# Reading a minibinder's interface with PBS lyase

The binder covered a mostly helical surface of PBS lyase, where aromatic and aliphatic side chains lay among polar and charged ones. It was a 66-residue minibinder whose first helix ran along this surface, with its second helix touching one end. All structures and binding effects described here were computed rather than measured.

Target sequence: MVLRTIPLPSKEGIEMSDVKDLREQQEVVNLLDQLINGDTYSSIQAAAALAAVGEGVENSLLALLTDSGTVDRWNVAMALARVGTPAVDGLITVTATGDDAVRNPAVWALAEIGDARAVEPLAAILRESTSECCRALTAAALLKIGDPAGIAAVEEELATHGEAFEGLVMEAYEGT

Starting binder sequence: SHFEQMRERKDGITKTRFLDIFLEAERLSVGASEGEKAKLQAEAKRLIDAVDAEFDEFIRELAAEL

A model of the two together, with the target as the first chain:
């Protein structure tokens, strides 16, 4: 039913490549809706299907992750994690925002992907963030990625903070 | 707020568990018959529903403390 839901610009002659682009766009729109508004299993299936769309889908997901109207950024982050390494640079850029509602899911997605490109940006967040939750999630992400430089950054932060922070880090890490 | 911070930490944990279950089912499905794939998908769904219910209970308990 994808073609029935896509508004066509006119009844004039339309190139076949234009029809395929509209179908692909409508399929992505439908999957994004399923990702955000579907039940839990359907949203996980949508994440997998979005990852299979291929080149460029991470841009749509990154836009949705940062959109002020998005109601479930953790599901969007789950889809970005499923996309994998193509999403890493965009996710790193997103972590530079000051909004934890966006940054925390992005940090989580980077940990799930496990790409070492995230290590130095995450270590900077760990050192600079004033949000205890963001710091705990970021430390857990560095531990999960497992790069020696990231682990050293976490150890340094644990040495300068109390046992309450260490507990939060371990709780977040155990869930990874 | 404290409630939202606790919720966000549990969100990450829950999403990780969803991915682990789903990806394991995908891994086990490589080379499997269509009947075997269907059984793996059904089991993955049951496990994901259980994790989802656990998260909902956590949220209800947390909200009751406020």
């Amino acid at each position: 039913m994808v073609l029935r839901t896509i508004p066509l610009p006119s009844k004039e002659g339309i190139e076949m490549s234009d029809v395929k682009d509209l179908r692909e766009q409508q399929e992505v729109v439908n999957l994004l809706d399923q990702l955000i508004n579907g039940d839990t299993y359907s949203s996980i299936q949508a994440a997998a299907a979005l990852a299979a769309v291929g080149e460029g889908v991470e841009n749509s997901l990154l836009a949705l992750l940062t959109d002020s109207g998005t109601v479930d950024r953790w599901n969007v982050a789950m889809a970005l994690a499923r996309v994998g390494t193509p999403a890493v640079d965009g996710l790193i850029t997103v972590t530079a925002t000051g909004d934890d509602a966006v940054r925390n899911p992005a940090v989580w997605a980077l940990a799930e992907i496990g790409d070492a490109r995230a290590v130095e940006p995450l270590a900077a967040i760990l050192r600079e963030s004033t949000s205890e939750c963001c710091r705990a999630l970021t430390a857990a992400a560095l531990l999960k990625i497992g790069d020696p430089a990231g682990i050293a950054a976490v150890e340094e932060e644990l040495a300068t903070h109390g046992e309450a922070f260490e507990g939060l880090v371990m709780e977040a890490y155990e869930g990874t | 707020s404290h409630f939202e911070q606790m919720r966000e930490r549990k969100d990450g944990i829950t999403k990780t568990r969803f991915l682990d279950i789903f990806l394991e089912a995908e891994r086990l499905s490589v080379g499997a018959s269509e009947g075997e794939k269907a059984k793996l998908q059904a089991e993955a769904k049951r496990l994901i529903d259980a994790v989802d219910a656990e998260f909902d209970e956590f949220i209800r308990e947390l909200a009751a403390e406020l």

## Around the target's Arg82

The Glu26→Trp mutant was built from the starting design and was predicted to be a much weaker binder. Binder Glu26, on the first helix, had formed a salt bridge with target Arg82, which neutral tryptophan cannot do. That loss may have mattered, but the mutant could not be placed reliably.

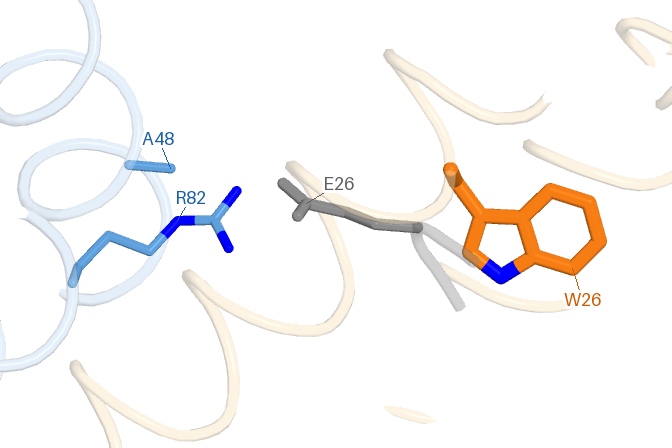
Glu26→Trp laid onto the earlier pose, with the old side chain gray, the new one orange, and target Ala48 and Arg82 blue. Here and below, any dashes link polar atoms that lie close in one sampled model; only those that persist from model to model count as bonds in the text.

The Leu19→Trp change seemed to hurt predicted binding. Binder Leu19 had rested against target Met78, Trp108 and Glu112. No dependable pose emerged, so crowding by the larger ring remained only a possible explanation.

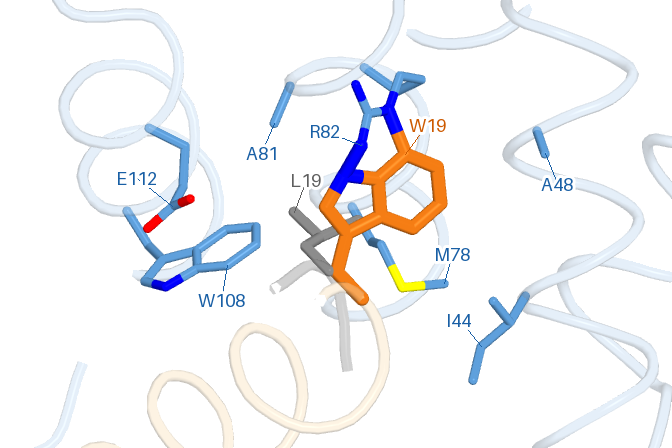
Leu19→Trp among target Met78, Arg82, Trp108 and Glu112.

## Facing the target's Trp74 and Trp108

Predicted binding after Gly12→Phe was much weaker. Binder Gly12 had hydrogen-bonded through its backbone to target Trp108. The mutant's placement was too uncertain to show what the added ring did.

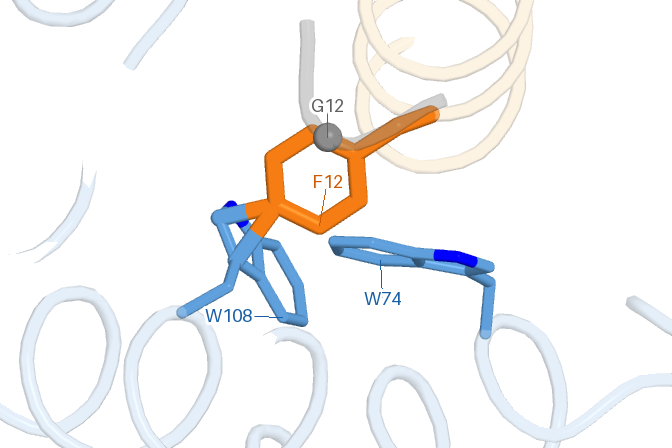
Gly12→Phe beside target Trp74 and Trp108.

The Gly12→Leu + Lys15→Val mutant, also built from the start, was modelled as a much weaker binder. Binder Lys15 had lain against target Trp74, Asn75 and Trp108, hydrogen-bonding to Asn75. Valine lacks that reach and polar tip, but with paired edits and no trustworthy pose, the cause stayed open.

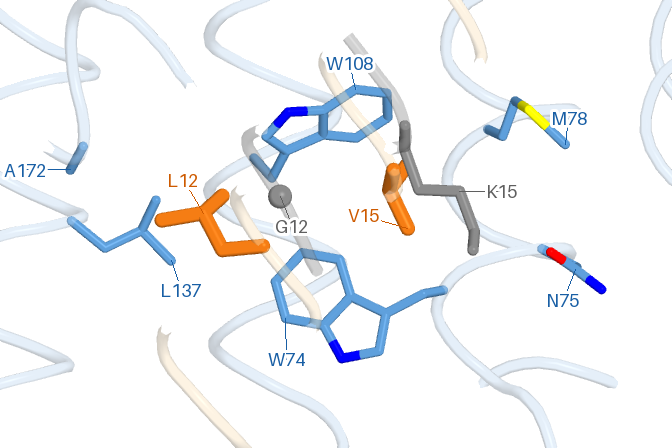
Gly12→Leu + Lys15→Val near target Trp74, Asn75 and Trp108.

The Gly12→Trp change seemed to help predicted binding greatly, and this mutant became the best design so far. In place of glycine's backbone bond, the indole contacted target Trp74, Val107, Trp108, Leu137, Ala141 and Ala172, and hydrogen-bonded to the Ala172 backbone. Filling this hydrophobic pocket with a ring that could also donate a hydrogen bond apparently outweighed the bonds lost from binder Lys15 and Thr16 to target Asn75 and Glu112.

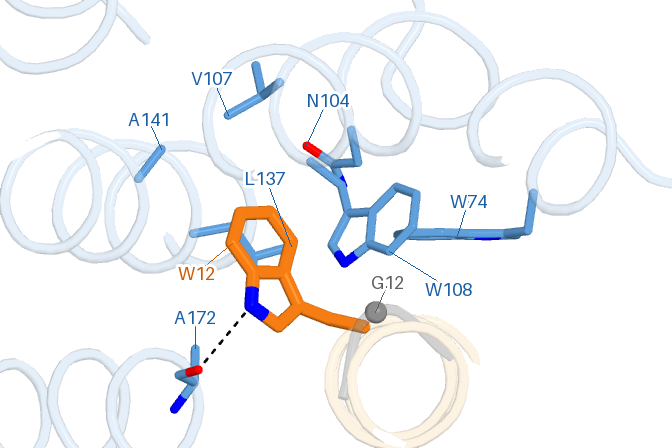
Gly12→Trp among target Trp74, Val107, Trp108, Leu137, Ala141 and Ala172.

## Near the target's Asn104 and Cys133

Predicted binding after Glu8→Thr was stronger, and the edit was carried forward with Trp12. Binder Glu8 had hydrogen-bonded to target Asn104, whereas threonine nestled against target Trp74, Asn104 and Cys133. A compact, uncharged side chain appeared to suit the spot.

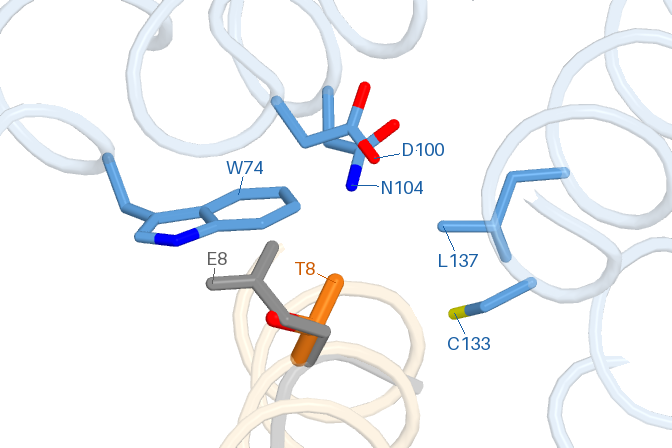
Glu8→Thr near target Trp74, Asn104 and Cys133.

The Gln5→Val mutant, built from this new best design, was predicted to be a much weaker binder. Both residues touched target Cys133. Elsewhere, binder Thr8 and Trp12 gained contacts while Arg9 and Ile13 lost some, a mixed picture that did not explain so large a drop.

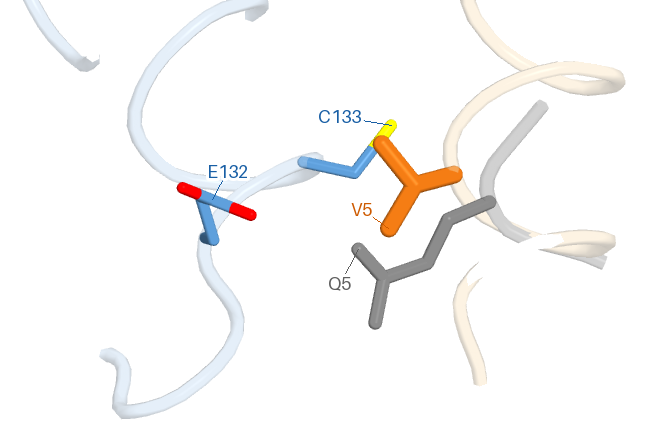
Gln5→Val beside target Glu132 and Cys133.

## The target's aromatic patches and their borders

The Asp11→Ile + Trp12→Tyr change seemed to do little to predicted binding and was not kept. Isoleucine stayed against target Trp74 without aspartate's hydrogen bond. Tyrosine retained much of the pocket and reached target Thr176, but lost Val107, Ala141 and the bond to Ala172. The edits may have offset each other.

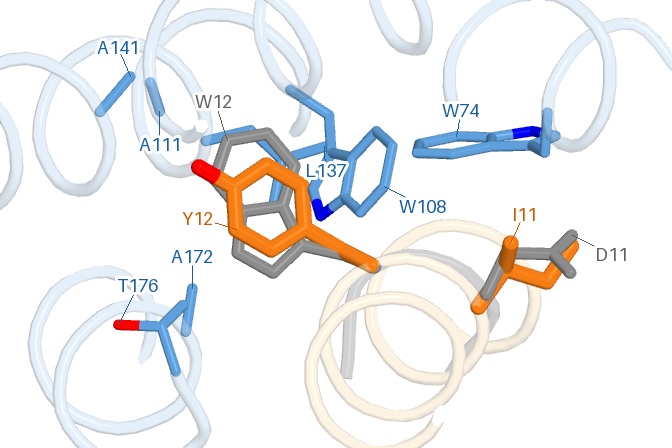
Asp11→Ile + Trp12→Tyr near target Trp74, Trp108, Ala172 and Thr176.

Computed binding after Phe22→Leu + Ile48→Met was much weaker. Binder Phe22 and second-helix Ile48 had both covered target Tyr41 and Ile44, with Phe22 also reaching target Gln45. Reshaping both may have spoiled a shared hydrophobic surface, though no reliable pose showed this.

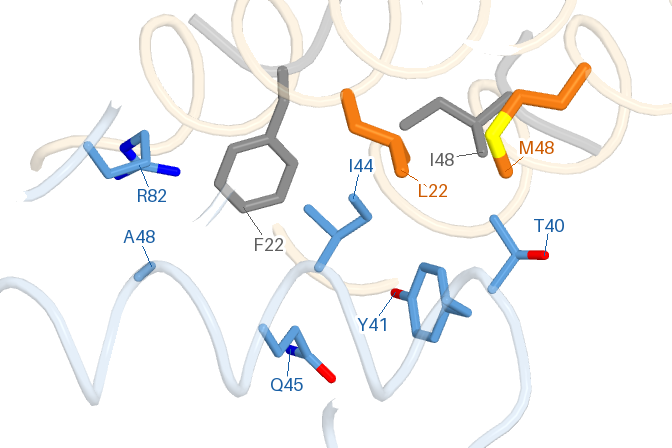
Phe22→Leu + Ile48→Met near target Tyr41, Ile44 and Gln45.

The Thr8→Gln mutant was predicted to be neither stronger nor weaker than the best design so far, so Thr8 stayed. Glutamine traded threonine's packing for a hydrogen bond to target Asn104. Since glutamate had also made that bond, the earlier gain may have owed more to removing negative charge than to threonine's shape.

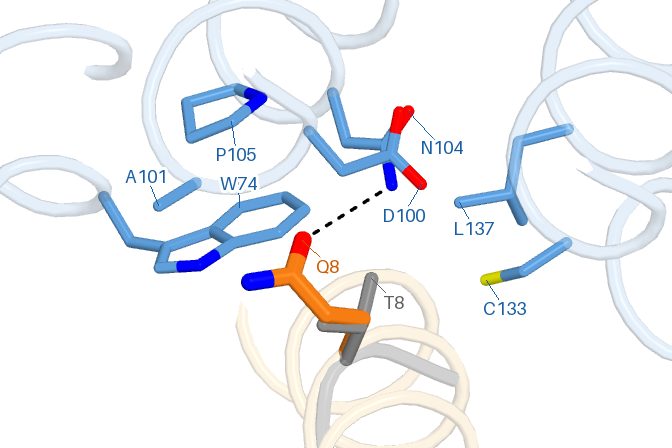
Thr8→Gln near target Trp74, Asp100, Asn104 and Cys133.

The Trp12→Phe change seemed to hurt predicted binding badly. Phenylalanine touched only target Trp74 and Trp108, giving up the rest of the pocket and the bond to Ala172. An aromatic ring alone was apparently insufficient without the indole's reach or hydrogen-bond donor.

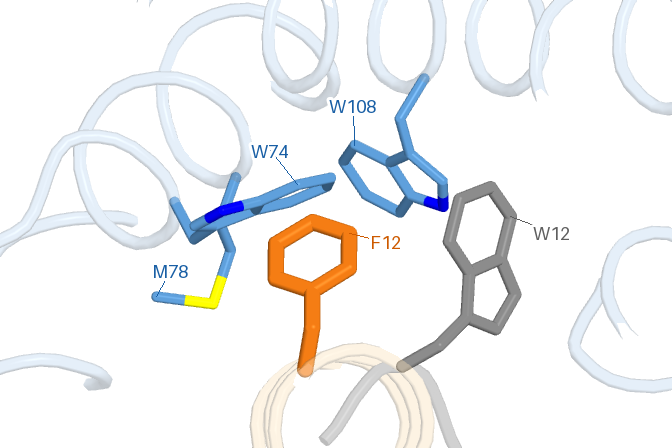
Trp12→Phe near target Trp74, Met78 and Trp108, with the old binder laid onto the new pose.

Modelled binding after Arg9→Asn was weaker. Binder Arg9 had leaned on target Cys133 and Leu168 and formed a salt bridge with Glu171. Asparagine offered only a hydrogen bond to Glu171, suggesting that arginine's length, charge or both were useful.

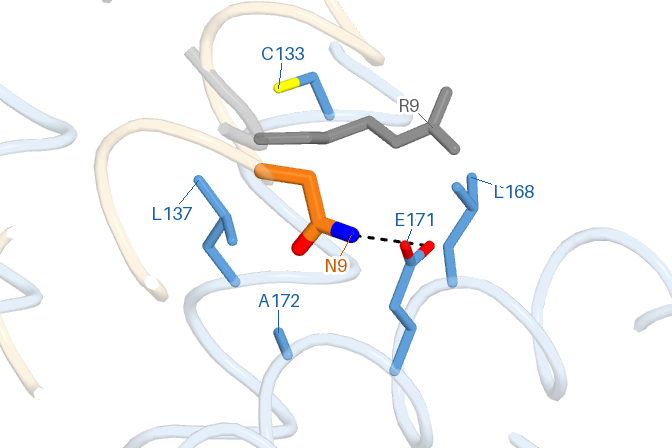
Arg9→Asn near target Cys133, Leu168 and Glu171.

The Asp11→Ile + Lys15→Met mutant was predicted to be the stronger binder and became the best design so far. Isoleucine kept aspartate's contact with target Trp74 but not its hydrogen bond, while methionine, like lysine, lay against target Trp74, Met78 and Trp108. Uncharged side chains plausibly suited this nonpolar patch because burying charge is costly, although neither edit was tested alone.

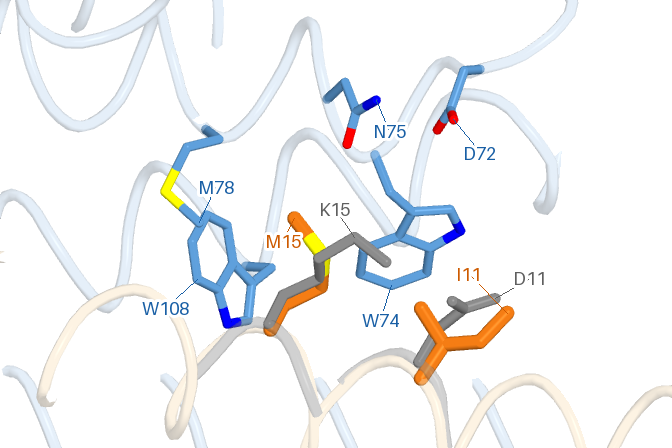
Asp11→Ile + Lys15→Met near target Trp74, Met78 and Trp108.

## Along the interface, from target Tyr41 to Cys133

The Phe22→Met + Leu23→Glu change seemed to leave predicted binding about where it was, and was set aside. Methionine held on to target Tyr41 and Ile44 but lost Gln45 and Ala48. Glutamate only grazed target Arg82, where leucine had rested, so the opposite charges yielded no new salt bridge.

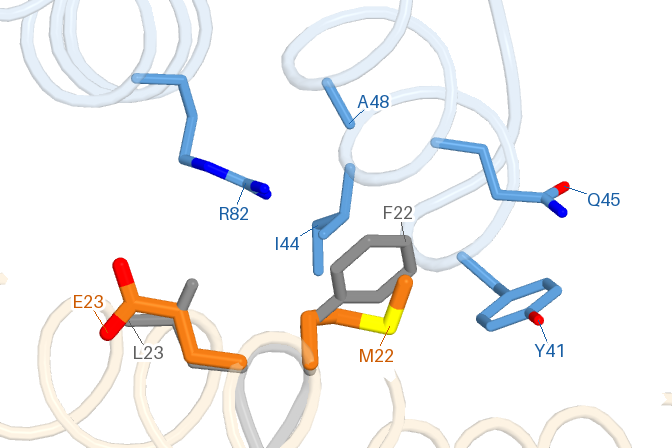
Phe22→Met + Leu23→Glu near target Tyr41, Ile44 and Arg82.

Predicted binding after Gln5→Met + Glu26→Asp was weaker. Methionine kept target Cys133 and added Leu168, but the shorter aspartate scarcely reached target Arg82, and the salt bridge disappeared. Binder Trp12 also lost its bond to target Ala172. Either loss could have contributed.

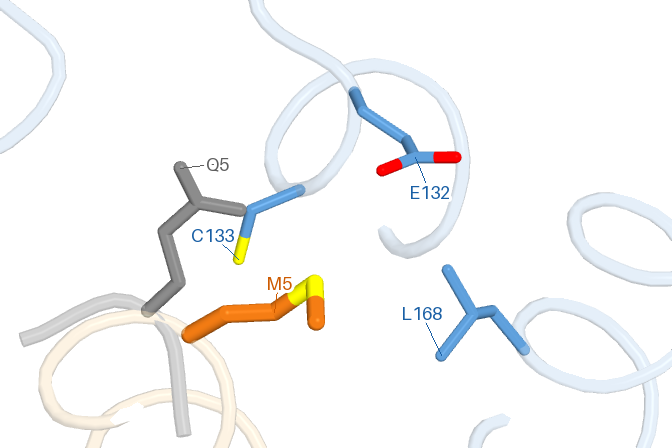
Gln5→Met near target Glu132, Cys133 and Leu168.

The Phe18→Gln + Gln41→Lys mutant was computed to bind about as well as the best design so far and was not retained. Binder position 18 largely withdrew from target Thr40 and Ile44. On the second helix, Lys41 settled against target Tyr41, which glutamine had only brushed, and binder Lys45 gained a salt bridge to target Asp39. Gains and losses may have balanced.

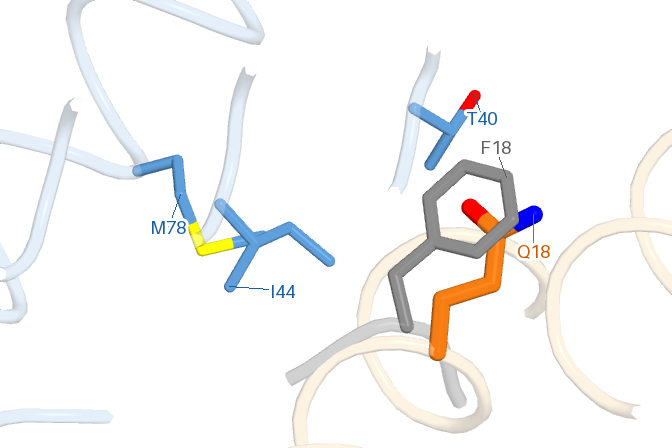
Phe18→Gln near target Thr40, Ile44 and Met78.

The Phe18→Tyr + Phe22→Tyr change seemed to make no real difference to predicted binding, and the phenylalanines stayed. The first ring still met target Thr40 and Ile44, and the second target Tyr41, Ile44, Gln45 and Ala48. The added hydroxyls found no hydrogen-bond partners on the target.

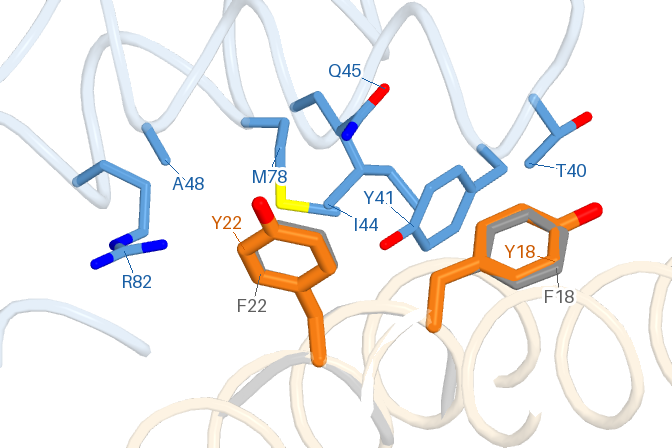
Phe18→Tyr + Phe22→Tyr near target Thr40, Tyr41, Ile44, Gln45 and Ala48.

Expected binding after Gln5→Met + Met15→Gln was about the same, and neither edit was kept. Binder position 5 still touched target Cys133. Gln15 preserved methionine's contacts with target Trp74, Met78 and Trp108 and added a hydrogen bond to the Trp74 backbone. The tolerance of Met5 here pointed toward Glu26→Asp as the likelier liability in the earlier pair.

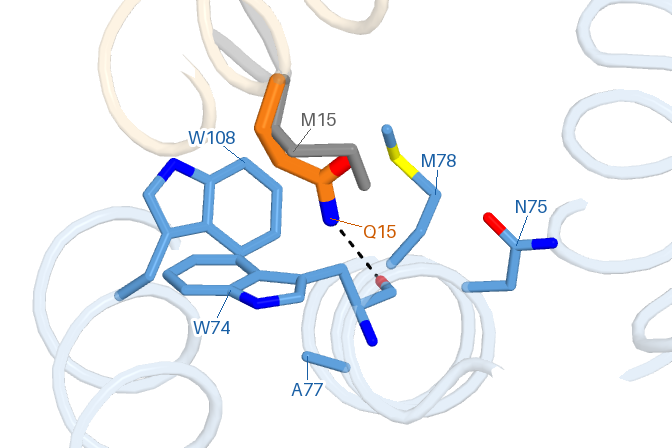
Met15→Gln near target Trp74, Met78 and Trp108.

## The whole interface

The best design overall carried Glu8→Thr + Asp11→Ile + Gly12→Trp + Lys15→Met. It had a confidently modelled interface and was predicted to bind much more strongly than the start.

Final binder sequence: SHFEQMRTRKIWITMTRFLDIFLEAERLSVGASEGEKAKLQAEAKRLIDAVDAEFDEFIRELAAEL

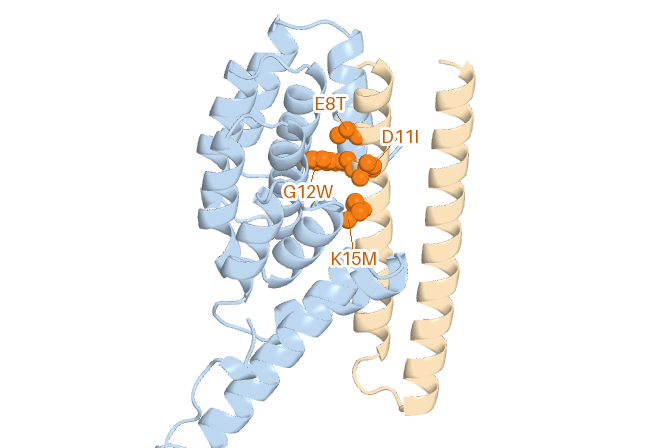
The final complex, with the target pale blue, the binder pale orange and the side chains that differ from the start as orange spheres.

Above all, the predictions favored tryptophan at binder position 12, filling the pocket beside target Trp74 and Trp108 and bonding to the Ala172 backbone. Around it they favored uncharged residues: threonine or glutamine at 8, and isoleucine at 11 paired with methionine at 15, where glutamine also appeared acceptable. Farther out they favored long charged side chains, with binder Arg9 reaching target Glu171 and binder Glu26 reaching target Arg82.

Hydrophobic binder residues at 18, 22 and 48 covered the patch around target Tyr41 and Ile44, which tolerated several substitutions but not Phe22→Leu + Ile48→Met. The predictions also argued against valine at 5, asparagine at 9, phenylalanine at 12, tryptophan at 19 or 26, Gly12→Leu + Lys15→Val, and probably shortening Glu26 to aspartate.